Designing a minibinder against KorC

The target was KorC, a bacterial transcriptional regulator. The site was a largely helical surface bordered by loops and rich in basic side chains.

Target sequence: MEERAPYRVQRDEAYVRAENLLPYPAWVPPDASQVRGVMAKAGLEPRTLAEFVGVSRKEVNRWTTGQAVITYACWVILCQRAAVGYLDRWD

Starting binder, 86 residues: SFVKLFKGVTPEEEEELEEEEEDMRQNIEAMLSELAAAKGFPSYKDLKLSDVSEEEFERIIKETKALYSPFSREITIAMFMEIINQ

Here is the predicted structure of the unmutated complex.
Amino acid sequence: MEERAPYRVQRDEAYVRAENLLPYPAWVPPDASQVRGVMAKAGLEPRTLAEFVGVSRKEVNRWTTGQAVITYACWVILCQRAAVGYLDRWD
Amino acid sequence: SFVKLFKGVTPEEEEELEEEEEDMRQNIEAMLSELAAAKGFPSYKDLKLSDVSEEEFERIIKETKALYSPFSREITIAMFMEIINQ
Repeated sequence: MEERAPYRVQRDEAYVRAENLLPYPAWVPPDASQVRGVMAKAGLEPRTLAEFVGVSRKEVNRWTTGQAVITYACWVILCQRAAVGYLDRWD
Repeated sequence: SFVKLFKGVTPEEEEELEEEEEDMRQNIEAMLSELAAAKGFPSYKDLKLSDVSEEEFERIIKETKALYSPFSREITIAMFMEIINQ
């Protein structure tokens, strides 16, 4: 197995599970609380995340309130900005 | 609305803050709904302030403040209290 950057875990913040970091065919989407937690770790607000990934602020609000599921591509980008997971789970 | 506490804003800036305030309320409601479900209540509207621990309260306030930085901690707490005391 190739060497990977360590998986980051923060006390008292949203904590992603291994299945949230799998490649798309096996990916389990995060729930709203996980999205909010990773955003906080990245220092992103709904406005700034929306600008960064090219969606409306209202769509991000639907993700953070559980009204919609974050898309896989946006989740990968968000985790990379937060330095969560995708550095640890290549292959 | 808590936007009236912001000084020197243009009408356009005021409108944006009003939209953020509504989104902020929705996120607090979502966090309280998650907490209510974890505690076995059918809705966050069945939670009372006494059902929320100090740790849970601080977590909700901190997470909300981190998502909506223009709104002070004091405003965030006031909004939380409006929602839970509805």

Every structure and binding effect described here was predicted by computation, and none was measured.

In the starting model, the binder's first helix ran past target Arg47, Arg57, Asn61, Thr64, Thr65 and Arg36. Its second helix and the following loop met target Arg36, Met39, Glu45 and Pro46. Each mutant was built on the baseline, meaning the best design so far, and compared with it.

Mutant 1. E19D was flagged as probably tighter than the baseline. In the first helix, Glu19 had formed a salt bridge with target Arg57. The shorter Asp19 kept it, packed against that arginine and added a bridge to target Lys58, which binder Asp23 now also touched. Drawing the carboxylate closer to the backbone apparently let it serve both basic residues. This mutant became the baseline.

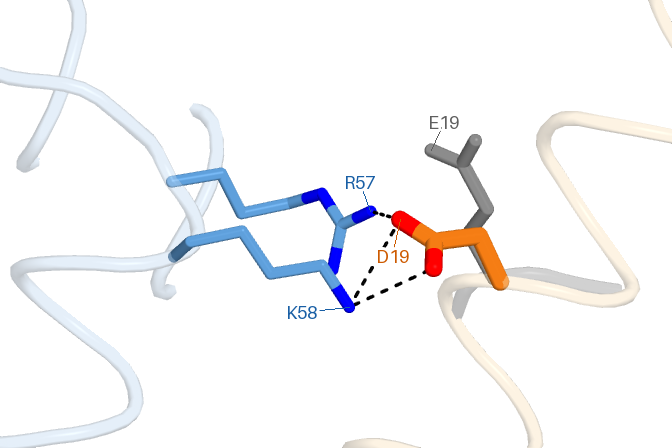
E19D beside target Arg57 and Lys58, with the old side chain in gray, the new one in orange and the target's residues in blue. In every panel, a dashed line is a polar contact in that particular model; the text goes by what most predictions agree on, which may be fewer bonds.

Mutant 2. With A30R, binding was likely to be much poorer. Ala30, in the first helix, had rested against target Thr65, and the mutant could not be placed on the target with confidence. A spot that suited a methyl group may have had no room for arginine.

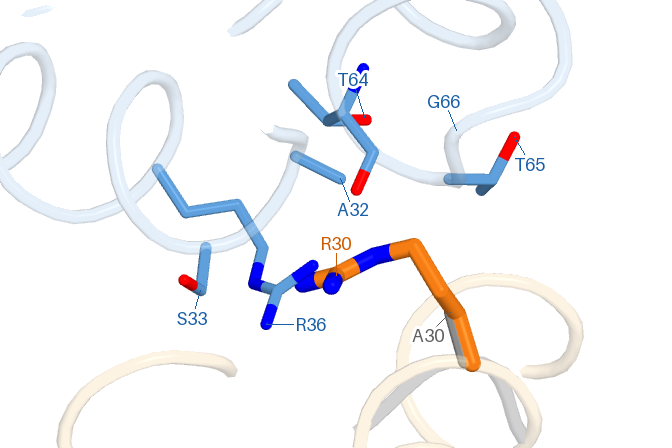
A30R laid onto the earlier design's pose, near target Arg36, Thr64 and Thr65.

Mutant 3. The E20Q+D23W variant was predicted to bind far less tightly than the baseline. Glu20 had packed against target Arg57, which Gln20 only grazed. Trp23 lay against target Lys58, Asn61 and Thr65 but could not reproduce the bridges from Asp23 to Arg57 and Lys58, and binder Asp19 lost both of its own. New contacts elsewhere evidently did not repay the loss of charge pairing.

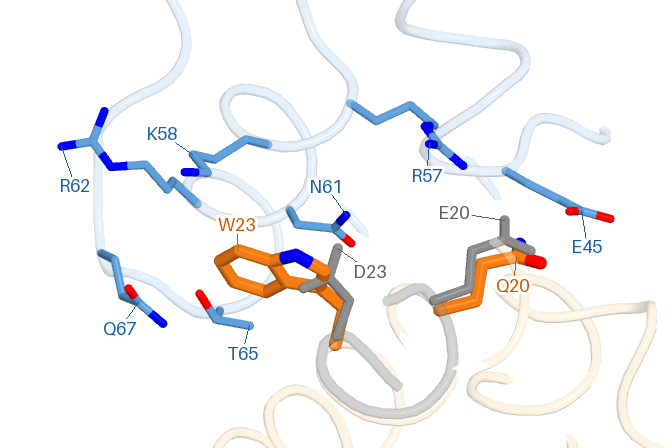
E20Q+D23W with target Glu45, Arg57, Lys58, Asn61 and Thr65.

Mutant 4. Predicted binding strength for D19Q+D23E was far lower than for the baseline. Neutral Gln19 still packed against target Arg57 but formed no salt bridges. Glu23 retained the contacts with target Arg57 and Asn61 but not Lys58. Both bridges to that lysine were therefore gone, a plausible cause of the decline.

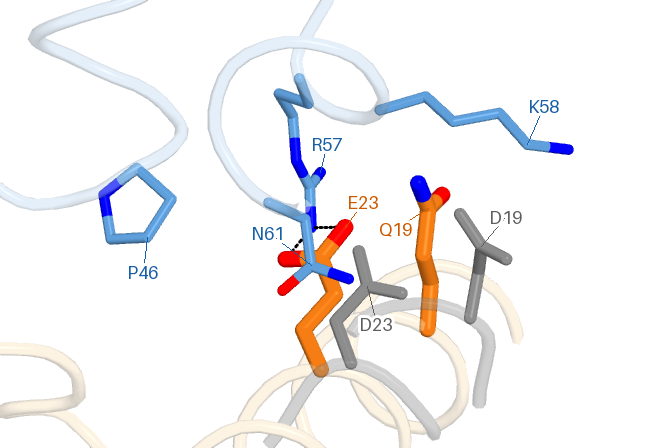
D19Q+D23E with target Arg57, Lys58 and Asn61.

Mutant 5. E16Y+N27H was flagged as probably much looser than the baseline. In the first helix, Glu16 had bridged to target Arg57, and Asn27 had hydrogen-bonded to target Asn61 and Thr64. No reliable pose emerged. Either the lost charge or a ring in place of the small amide could have been responsible.

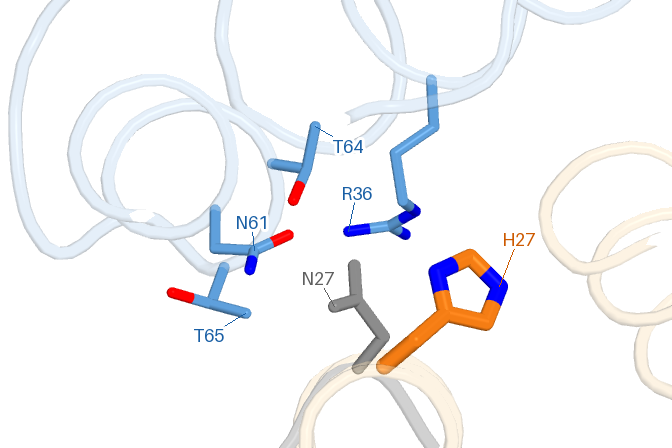
N27H with target Asn61, Thr64 and Thr65.

Mutant 6. With Q26T+L67N, binding was likely to be far poorer. Gln26, in the first helix, had hydrogen-bonded to target Asn61, whereas the shorter Thr26 merely brushed Thr65 and Gln67. Leu67, in the second helix, had packed against target Arg36, Met39 and Pro46, and polar Asn67 kept only the proline. Binder Asn27 also lost its bond to target Asn61, so both helices gave up contacts.

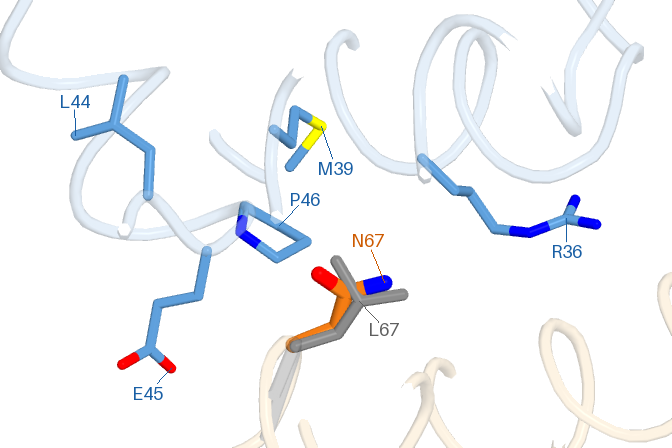
L67N with target Arg36, Met39 and Pro46.

Mutant 7. The N27R+E63P variant was predicted to bind much less tightly, and its placement was uncertain. It replaced the amide bonded to target Asn61 and Thr64, along with the second-helix glutamate paired with target Arg36. Arginine brought bulk and positive charge toward a basic surface, and proline tends to disrupt helices, so either could have done the damage.

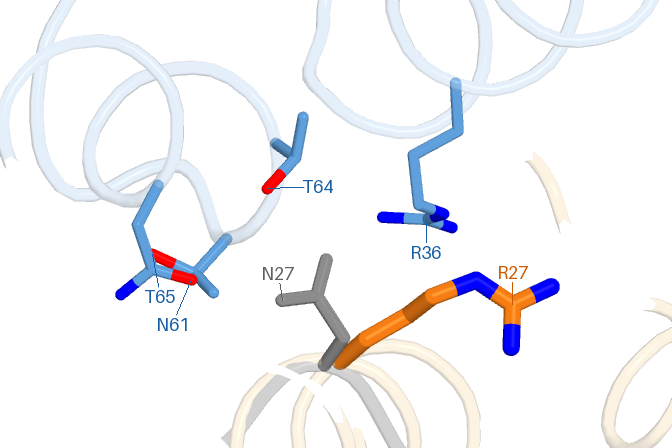
N27R laid onto the earlier design's pose, near target Arg36, Asn61 and Thr64.

Mutant 8. Modelled binding strength for D19E+E20Q was far below that of the baseline. Restored to glutamate, residue 19 bridged to target Arg57 but no longer to Lys58, and Gln20 lost nearly all its packing against Arg57. This agreed with the preference for Asp19 in mutant 1, although removing the neighbouring charge may also have counted.

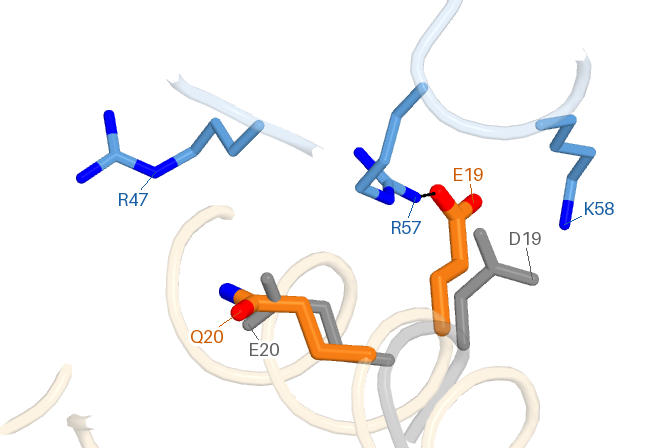
D19E+E20Q with target Arg47, Arg57 and Lys58.

Mutant 9. Y68A was flagged as probably far looser than the baseline. Tyr68, in the loop after the second helix, had packed against target Pro46, and without it no dependable pose was found. Aromatic rings stack well on proline, and this single substitution suggested that the ring helped to seat the binder.

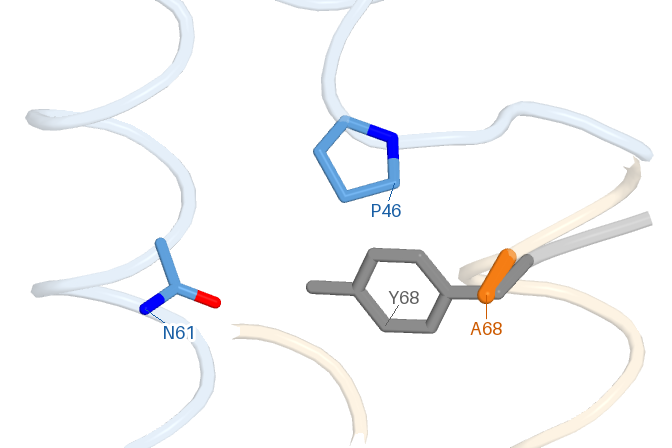
Y68A with target Pro46 and Asn61.

Mutant 10. With E20D+Y68R, binding was likely to be much poorer. Glu20 had lain against target Arg57 and Tyr68 against target Pro46, but the mutant had no trustworthy pose in which to follow those contacts. Given mutant 9, loss of the ring was the likelier cause, and this pairing said little about Asp20.

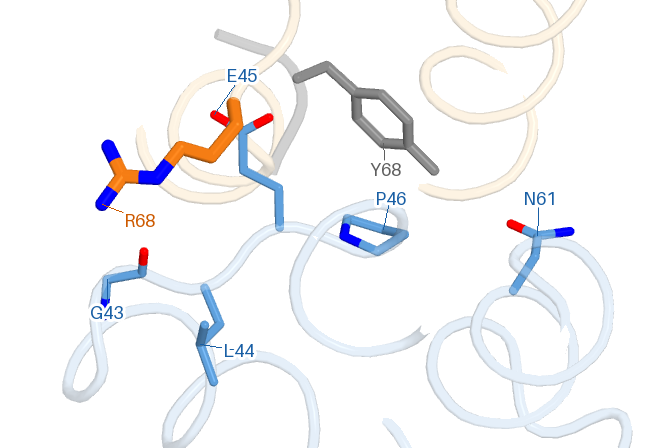
Y68R laid onto the earlier design's pose, near target Glu45, Pro46 and Asn61.

Mutant 11. The E34D variant was predicted to bind far less tightly than the baseline. Like Glu34, the shorter first-helix residue formed a salt bridge with target Arg36. The only new feature was that binder Glu20 came close to the like-charged target Glu45. The contacts did not readily explain so large a drop.

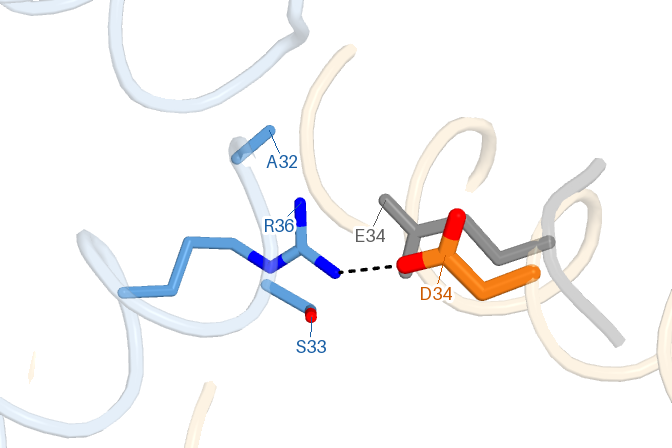
E34D with target Ala32, Ser33 and Arg36.

Mutant 12. Computed binding strength for E63Q+L67I was much lower than for the baseline. Gln63 traded the salt bridge with target Arg36 for a hydrogen bond and packing. Ile67 kept target Met39 and gained Ala40, but lost Arg36 and Pro46. Branching near the backbone may have denied it leucine's reach, though the two substitutions were not separated.

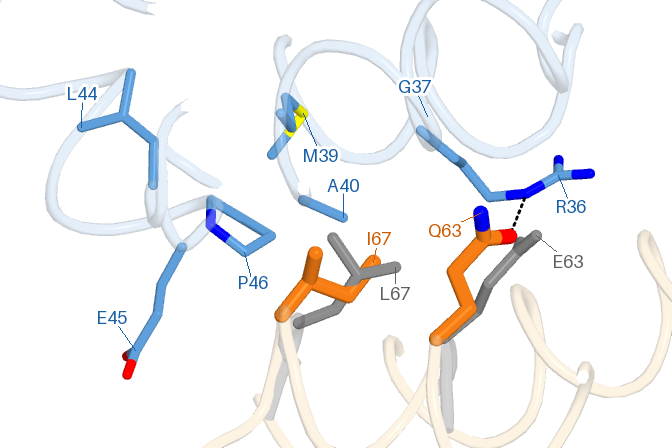
E63Q+L67I with target Arg36, Met39, Ala40 and Pro46.

Mutant 13. E20D+R59S was flagged as probably tighter than the baseline. Where Glu20 had only packed against target Arg57, Asp20 formed a salt bridge with it. Meanwhile, binder Asp19 lost its bridge to target Lys58, and Asp23 its bridge to Arg57. Neither arginine nor serine at 59, in the second helix, contacted the target steadily. The contacts gave no clear explanation, though shedding a positive charge may have suited the basic site. Both substitutions entered the baseline.

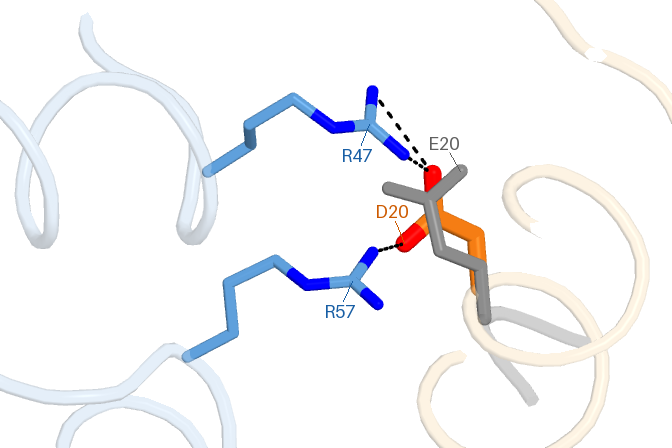
E20D with target Arg47 and Arg57.

Mutant 14. With D20W+E63S, binding was likely to be far poorer. The mutant removed the salt bridges from Asp20 to target Arg57 and from Glu63 to target Arg36, and it could not be positioned reliably. Tryptophan may have crowded the acidic cluster, while serine was probably too small to pack against Arg36 as glutamate had.

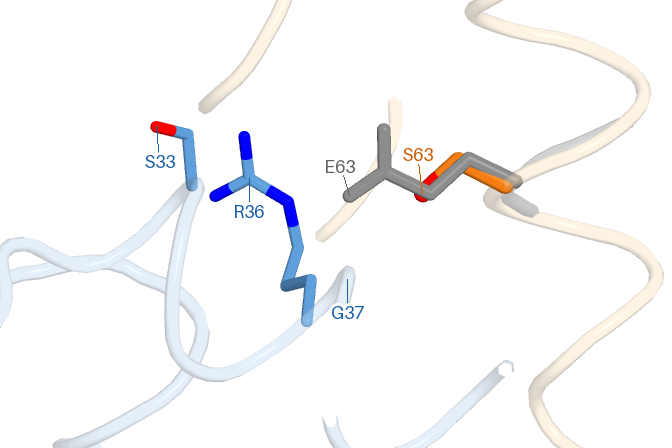
E63S laid onto the earlier design's pose, near target Ser33, Arg36 and Gly37.

Mutant 15. The A30D variant was predicted to bind much less tightly than the baseline. Replacing the alanine against target Thr65 again left the pose uncertain. Since both charges had now fared badly here, limited space or the cost of burying a polar group seemed a better explanation than the sign of the charge.

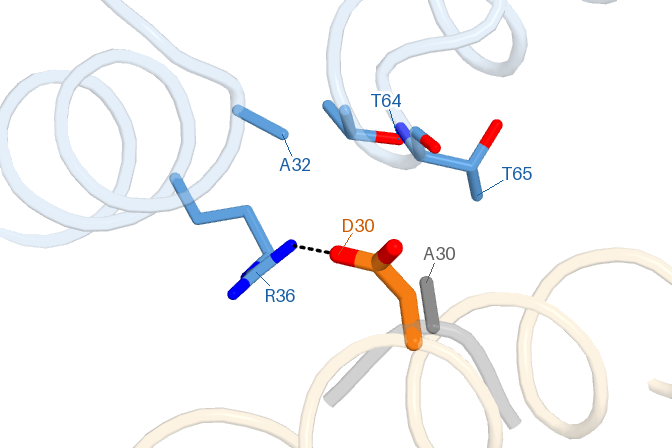
A30D with target Arg36, Thr64 and Thr65.

Mutant 16. Expected binding strength for D20A+A30N was far lower than for the baseline. Ala20 could not form a salt bridge with target Arg57, and Asn30 put another larger, polar group where alanine had met target Thr65. No convincing pose resulted. This fitted the earlier results at 30, but the lost acid could have contributed.

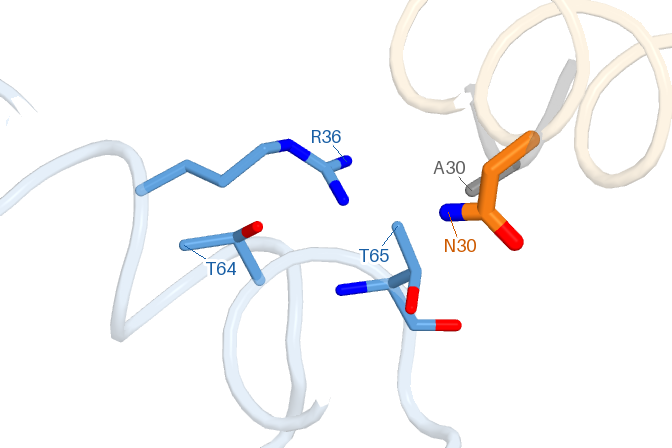
A30N with target Arg36, Thr64 and Thr65.

Mutant 17. D19S+D23E was flagged as probably much looser than the baseline. Asp19 had bridged to target Arg57, which Ser19 scarcely reached. Glu23 still packed against target Asn61 but switched its bridge from Lys58 to Arg57. As in mutant 4, a neutral residue at 19 with glutamate at 23 left that lysine unpaired, probably at a cost.

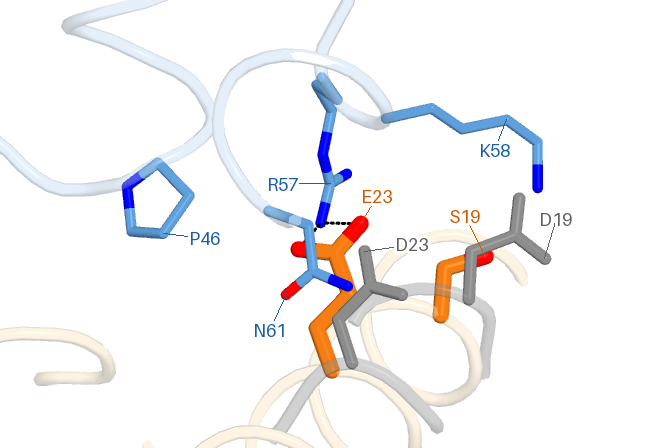
D19S+D23E with target Arg57, Lys58 and Asn61.

Mutant 18. With E63I+R73E, binding was likely to be better. Ile63 gave up the salt bridge with target Arg36 but still packed against it, and also reached target Gln10. Binder Met31, Leu35 and Ala66 gained packing against target Gln10, Val9 and Ala40, respectively. Residue 73, in the third helix, had no steady target contact before or after. Broader nonpolar packing may have outweighed the lost bridge, and the added negative charge may have helped from a distance, but neither substitution was tested alone. Both were kept.

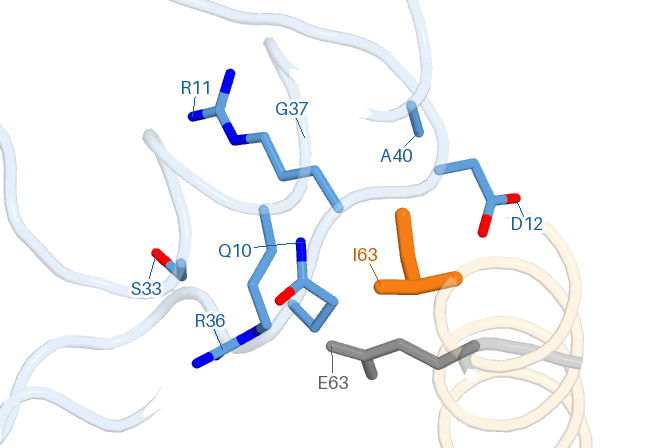
E63I with target Gln10, Arg36 and Ala40.

The best design overall was mutant 18, carrying E19D+E20D+R59S+E63I+R73E. It was predicted to bind far better than the starting design, with a confidently modelled interface.

Final sequence: SFVKLFKGVTPEEEEELEDDEEDMRQNIEAMLSELAAAKGFPSYKDLKLSDVSEEEFESIIKITKALYSPFSEEITIAMFMEIINQ

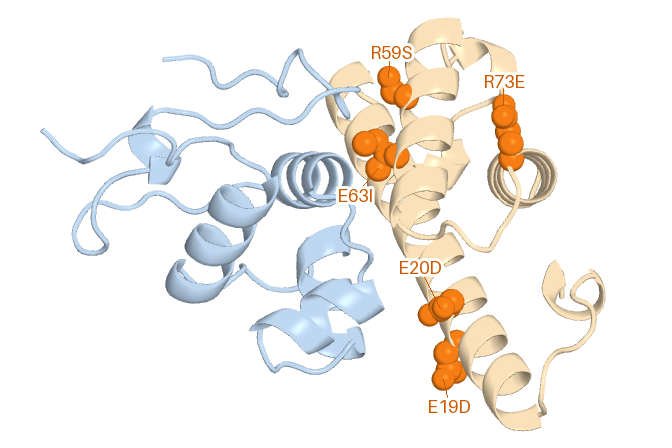
The whole final complex, with the target in pale blue, the binder in pale orange and the side chains that differ from the start as orange spheres.

The predictions favored an acidic first helix facing target Arg47, Arg57 and Lys58. In the final model, binder Glu16, Asp19 and Asp23 supplied those salt bridges. Aspartate was preferred at 19 and was also retained at 20, although its bridge there did not persist. Further along, the favored arrangement had the amides of Gln26 and Asn27 bonded to target Asn61, with Asn27 also reaching Thr64, a small Ala30 against target Thr65, and a full-length Glu34 paired with target Arg36.

On the second helix and its loop, the predictions favored nonpolar packing: Ile63 and Leu67 around target Arg36, Ala66 against Ala40, and Leu67 and aromatic Tyr68 on Pro46. Binder Met31 and Leu35 extended this surface to target Gln10 and Val9, while Ser59 and Ser69 hydrogen-bonded to target Asp12 and Glu45.

The clearest things to avoid, each shown by a single substitution, were a larger, charged residue at binder position 30, a shorter acid at 34 and loss of the ring at 68. With less certainty, because the substitutions came in pairs, the predictions also disfavored neutralizing the acids at 16, 19, 20 and 23, lengthening Asp23, or replacing Gln26, Asn27 or Leu67.